User: Here is the target, a bacterial DUF433 domain-containing protein: MTAISVIHKQYVEWRENGYWIIGSRVSLDSVVYAFLNGTSPEGIVQSFPVLTLEQVYGVIAFYLANREAIDAYLKEGKAEFEKLRQAAREQNAALYEKLAAAKEQQ

And here is the starting nanobody: EVQLVESGGGLVQPGRSLTLSCAASGSTLSVYGTGWYRQAPGKQRELVAAVFHGFTEYADSVKGRFTISRDNAKNSIYLQMNSLRPEDTALYYCARPAGPGSSELYWGQGTQVTVSS

Computed backbone of the complex, before any changes:
Amino acid sequence: MTAISVIHKQYVEWRENGYWIIGSRVSLDSVVYAFLNGTSPEGIVQSFPVLTLEQVYGVIAFYLANREAIDAYLKEGKAEFEKLRQAAREQNAALYEKLAAAKEQQ
Amino acid sequence: EVQLVESGGGLVQPGRSLTLSCAASGSTLSVYGTGWYRQAPGKQRELVAAVFHGFTEYADSVKGRFTISRDNAKNSIYLQMNSLRPEDTALYYCARPAGPGSSELYWGQGTQVTVSS
């Protein structure tokens, strides 16, 4: 019996200083965080319909094979996004203080 | 001078889609974390989606429905909004940090999205 010729694919590429799912505009972290939060691969496809189930499983496998390096990579993005979130909180706090001050002067 | 100009807002029915665009001038967006924010009447401004290098993030309320993307050749970011709901009605802004490590943002003027039957 002779082994069948099979396909070997890559699912994750590095471009624009980050990891992306090949052939899409979906970032690696989008799929990995959904997986870590307990969303099934089928649920992930529903959230990102441009992806196939094969691609989602391929990305999960890539993550599990490279967990330490990818976890460190993911922390860099989280730090930047926390700054962006804090800017919204600061905007809202400033508006709230102006409204409270105006109300007192009435 | 850095300018951010949003476009693509409008009136749409629930369940439909819209694409918002943010074009930047006077600065390259690709080196900054850039985000879409929204503010509904009587509500606080919230971060809806953000992109930084190969990272993206979304508010829980829009995950699976909205997708942020960036086109470096056009110095632009986009927000694809699918399965729109009335609660997505808001003024949508794009923003980026004024400089590396800065807590100050440059904001656009906003584009209105209204979702109603």

Where do they meet?

Advisor: Mainly along a helical stretch of the target, from Y73 to L95, with additions from target residues around N17, W20 and D29. The binder's CDR2 gathers around target F81, while its framework residues Y37, Q44, R45 and L47 lie along target L84 to N92.

Numbering is sequential along each chain, with no antibody scheme, and residues are the binder's unless marked as the target's. All structures and binding changes here are computational predictions, not observations.

User: V31 in CDR1 has no steady contact with the target. If we swap in V31D, does the binder hold on any differently?

Advisor: Yes, it is predicted to hold on better, and this design becomes the incumbent, the best so far and the base for further substitutions. D31 makes no lasting contact either, so the contacts don't explain the gain.

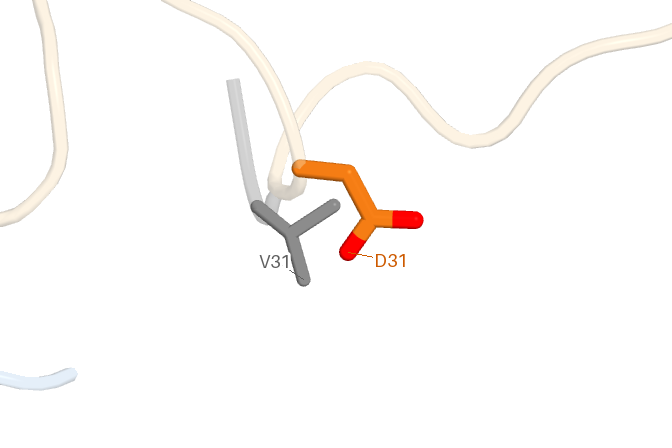
V31D, with no target residue near enough to draw; close-ups show the old side chain in gray, the new in orange and target residues in blue. In every panel, a dashed line is a polar contact in that particular model; the text counts only contacts that most of the models share.

User: The backbones of G33 in CDR1 and G54 in CDR2 hydrogen-bond to target E80 and Y73 respectively, and F52 rests against target E80 and F81. What does G33L/F52W/G54H do to affinity?

Advisor: It sharply reduces predicted affinity, so the incumbent stays. No reliable binding arrangement emerges. All three substitutions add bulk and may crowd the interface, but the blame can't be divided.

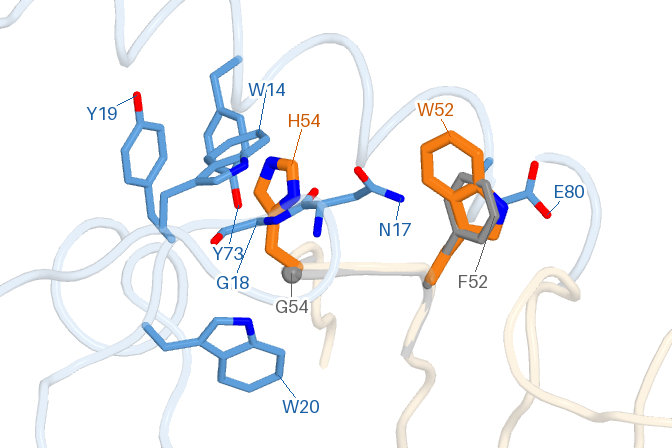
G54H and F52W, laid onto the incumbent's pose, near target N17, W20, Y73 and E80.

User: What would you expect from F52L alone, replacing that CDR2 ring against target E80 and F81?

Advisor: Expect much weaker binding, with no change of incumbent. The binder can't be placed with confidence. Leucine is still hydrophobic, which suggests that the size or flat shape of phenylalanine matters here.

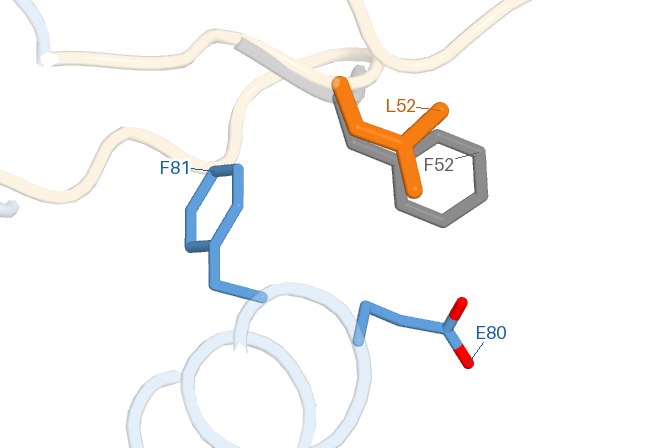
F52L beside target E80 and F81.

User: In CDR2, V51 grazes target W20 and F81, G54 has its backbone bond to target Y73, and E57 touches target F81 and forms a salt bridge with target R85. Is V51I/G54S/E57R a stronger binder?

Advisor: Yes, it is predicted to be stronger, and all three substitutions enter the incumbent. S54 sits against target W20 and hydrogen-bonds to target Y73, while I51 only brushes target F81. R57 still touches target F81 but puts a positive charge near target R85. Elsewhere, F55 loses contact with target E76, and T56 loses its hydrogen bonds to target S27 and D29. The serine's added packing is a plausible source of the gain, though this design doesn't isolate it.

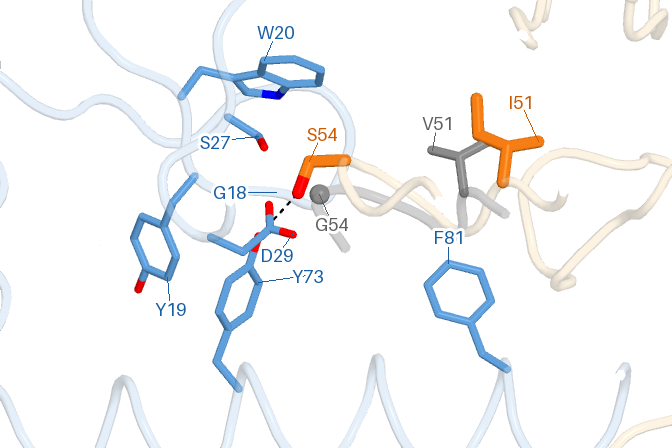
G54S and V51I, with target residues including W20, Y73 and F81.

User: F55 in CDR2 nestles among target D29, Y73, L74, G77 and F81. Does swapping in F55R change the binder's hold?

Advisor: Yes, it loses much of its predicted hold, and the incumbent stands. R55 forms a salt bridge with target D29 and still meets target Y73 and F81, but no longer target L74 or G77. S54 also loses its bond to target Y73. New contacts from F52 to target E76 and W107 to target A87 don't compensate. This largely nonpolar pocket probably suits a ring better than a charge, even a paired one.

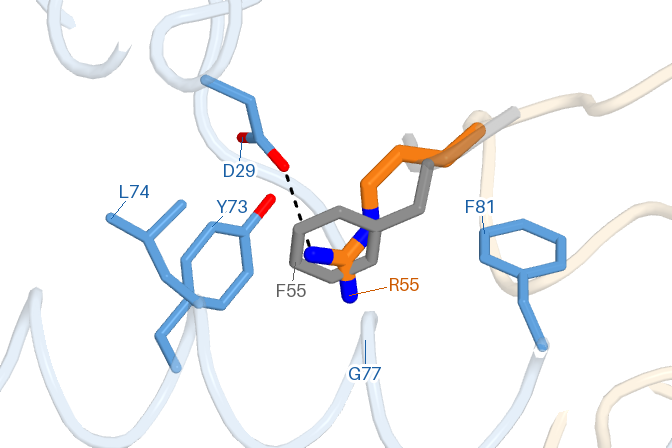
F55R among target D29, Y73, L74, G77 and F81.

User: A50 in CDR2 lies against target F81. What does A50Y do to affinity?

Advisor: It greatly reduces computed affinity, so A50 stays. No trustworthy complex is predicted. A space that fits a methyl group probably can't take a tyrosine ring.

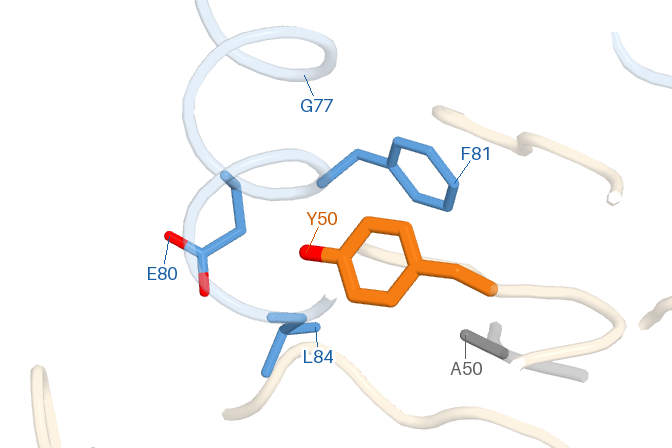
A50Y with target G77, E80, F81 and L84.

User: G33 bonds to target E80 through its backbone, T56 in CDR2 skims target F81, and S103 in CDR3 just reaches target E90. What would you expect from G33V/T56A/S103N?

Advisor: Expect far weaker binding, leaving the incumbent in place. The binder's position becomes uncertain. A branched valine could disrupt the close backbone approach at 33, but the other substitutions may contribute.

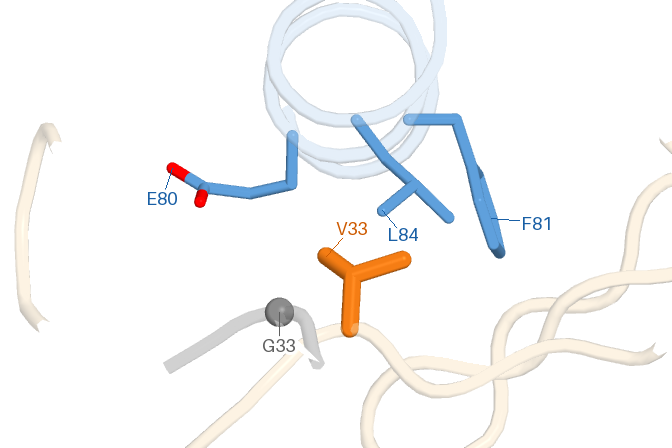
G33V near target E80, F81 and L84.

User: Back at A50, against target F81, is A50F a stronger binder?

Advisor: No, it is predicted to be far weaker, and it is not kept. Again there is no dependable pose. Since phenylalanine fares like tyrosine, ring bulk is a likelier problem than the hydroxyl.

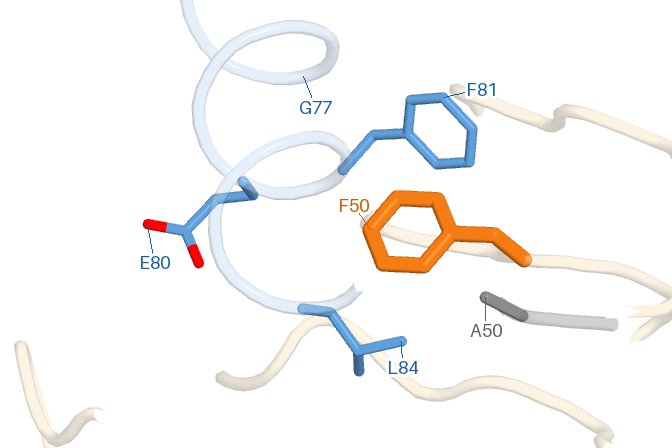
A50F with target G77, E80, F81 and L84.

User: G35 in CDR1 makes no consistent target contact. With G35A, does the binder hold on any differently?

Advisor: Not really; the modelled hold is about the same, and the incumbent keeps G35. A35 and L105 both gain contact with target L84, while L47 loses it. The packing seems to be redistributed with little net benefit.

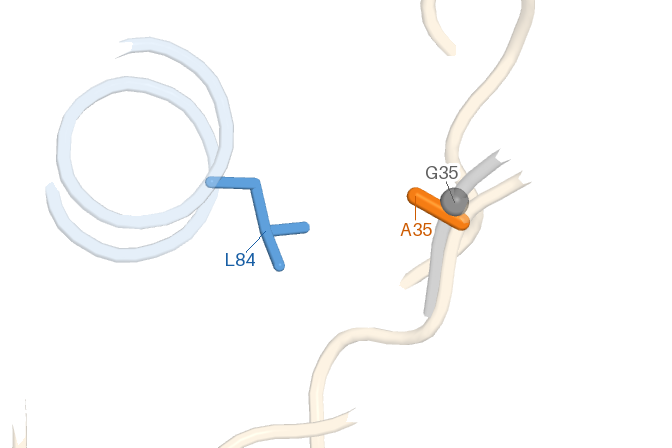
G35A beside target L84.

User: R57 touches target F81 and sits near the like charge of target R85. What does R57E do to affinity?

Advisor: It raises predicted affinity, giving a new incumbent. E57 keeps the contact with target F81 and restores the salt bridge to target R85, so attraction replacing repulsion is the likely reason. The earlier triple substitution apparently improved despite E57R.

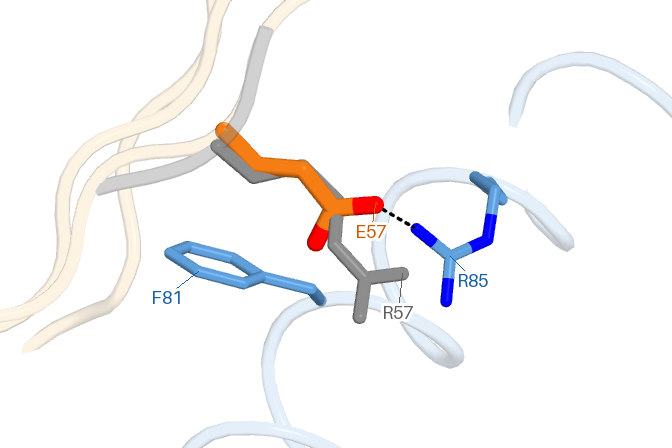
R57E with target F81 and R85.

User: S54 leans on target W20 and hydrogen-bonds to target Y73. What would you expect from S54R?

Advisor: Expect much weaker binding, so S54 stays. The prediction settles on no clear complex. Glycine and serine both fit here, which suggests that arginine is too long or its charge poorly accommodated.

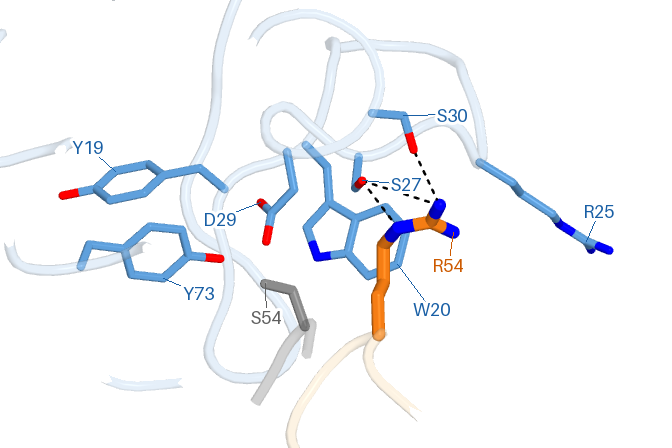
S54R with target residues including W20, R25, D29 and Y73.

User: T34 in CDR1 grazes target L84, and P97 in CDR3 grazes target E80 and L84. F52 now lies against target G77, E80 and F81. Is T34I/F52K/P97K a stronger binder?

Advisor: No, it is computed to be far weaker, and the incumbent remains. Its contacts can't be assigned reliably. Losing the F52 ring is a reasonable suspect, given F52L, but the effects aren't separated.

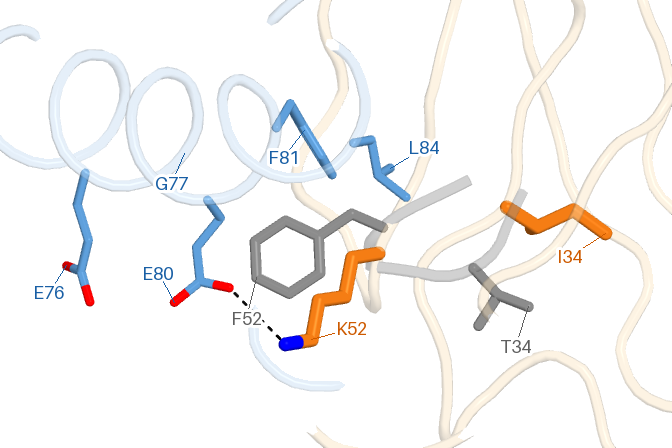
F52K and T34I with target E76, G77, E80, F81 and L84.

User: If we swap in only F52M, at that same patch of target G77, E80 and F81, does the hold change?

Advisor: Yes, the predicted hold drops steeply, and F52 stays. No convincing pose is found. Flexible methionine fails as branched leucine does, strengthening the inference that this patch favors a rigid, flat ring.

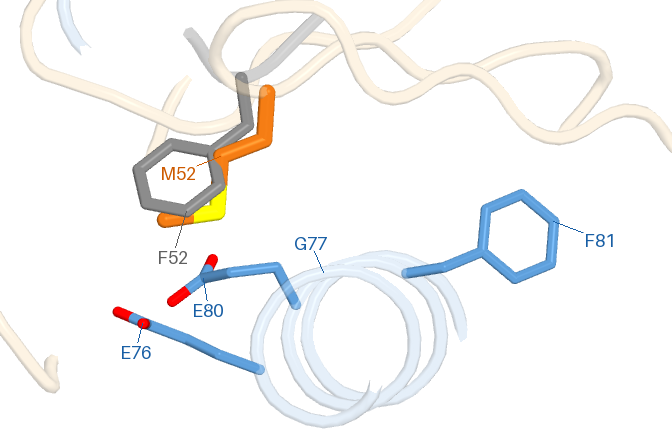
F52M with target E76, G77, E80 and F81.

User: In the incumbent, G35 lightly touches target L84, P97 brushes target E80 and L84, and S103 skims target E90. What does G35Q/P97Y/S103T do to affinity?

Advisor: It greatly reduces predicted affinity, and none of it carries forward. The binding geometry is unresolved. Glutamine and tyrosine may crowd the target helix, or losing proline may reshape CDR3, but no single cause is established.

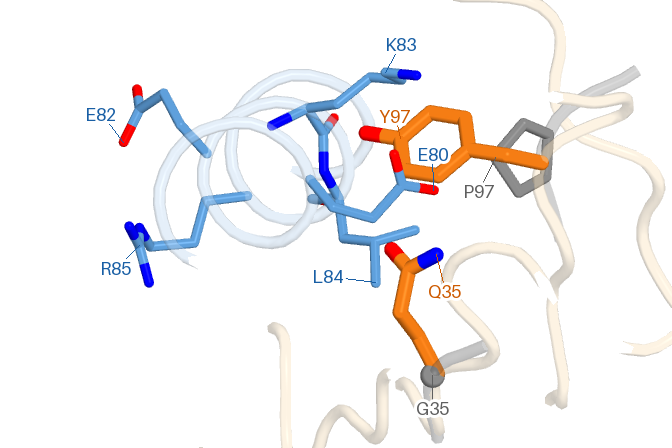
P97Y and G35Q, laid onto the incumbent's pose, near target E80, K83, L84 and R85.

User: I51 has only a glancing contact with target F81. Is I51V a stronger binder?

Advisor: No, it is predicted to bind about as well, so the incumbent keeps I51. V51 has the same glancing contact. P97 settles against target L84, while H53 loses a hydrogen bond to the backbone of target N17. With 51 nearly indifferent and glutamate preferred at 57, G54S looks the likeliest source of the gain from V51I/G54S/E57R.

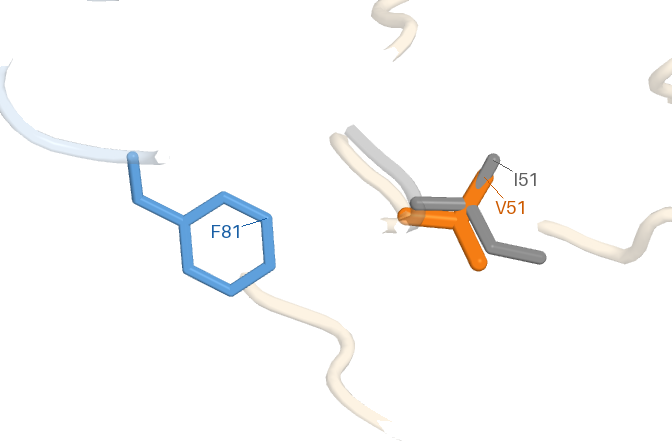
I51V beside target F81.

User: G33 still has its backbone hydrogen bond to target E80. What would you expect from G33Y alone?

Advisor: Expect far weaker binding, with the incumbent unchanged. The binder has no well-defined placement. This time position 33 is isolated, and the result agrees with the combinations containing leucine or valine there. A bulky side chain probably keeps the backbone from approaching target E80.

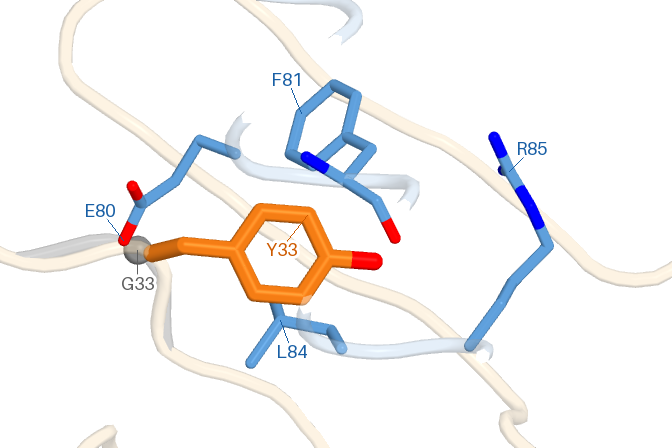
G33Y, laid onto the incumbent's pose, with target E80, F81, L84 and R85.

User: Which design is best overall?

Advisor: The one carrying V31D/V51I/G54S, with E57 as in the start. It is predicted to bind far better than the starting nanobody, though confidence in its modelled interface is only moderate.

Its sequence is: EVQLVESGGGLVQPGRSLTLSCAASGSTLSDYGTGWYRQAPGKQRELVAAIFHSFTEYADSVKGRFTISRDNAKNSIYLQMNSLRPEDTALYYCARPAGPGSSELYWGQGTQVTVSS

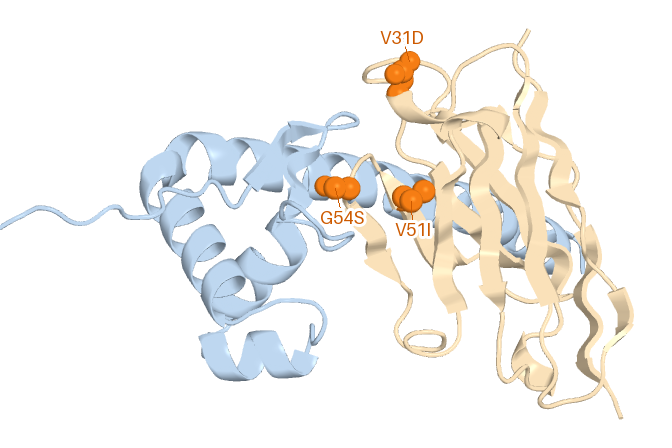
The whole final complex, with the target in pale blue, the binder in pale orange and side chains that differ from the start as orange spheres.

User: What does this target want from a binder?

Advisor: The predictions favor a CDR2 fitted closely around target F81. That means phenylalanine at 52 against target G77, E80 and F81, and another at 55 reaching target Y73 and L74. They favor small residues nearby: glycine at 33 for the backbone bond to target E80, alanine at 50, and probably serine at 54 to meet target W20 and Y73. Glutamate at 57 complements target R85, and aspartate at 31 helps for reasons the contacts don't reveal.

Y37, Q44, R45, L47 and L105 extend the modelled interface along target L84 to N92, and H53 meets target N17, though their preferences are untested. There is some latitude for valine or isoleucine at 51, and glycine or alanine at 35.

The predictions argue against bulk at 33, 50 and 54, against aliphatic replacements for F52, and against arginine at 57 or 55, even where the latter gains a salt bridge.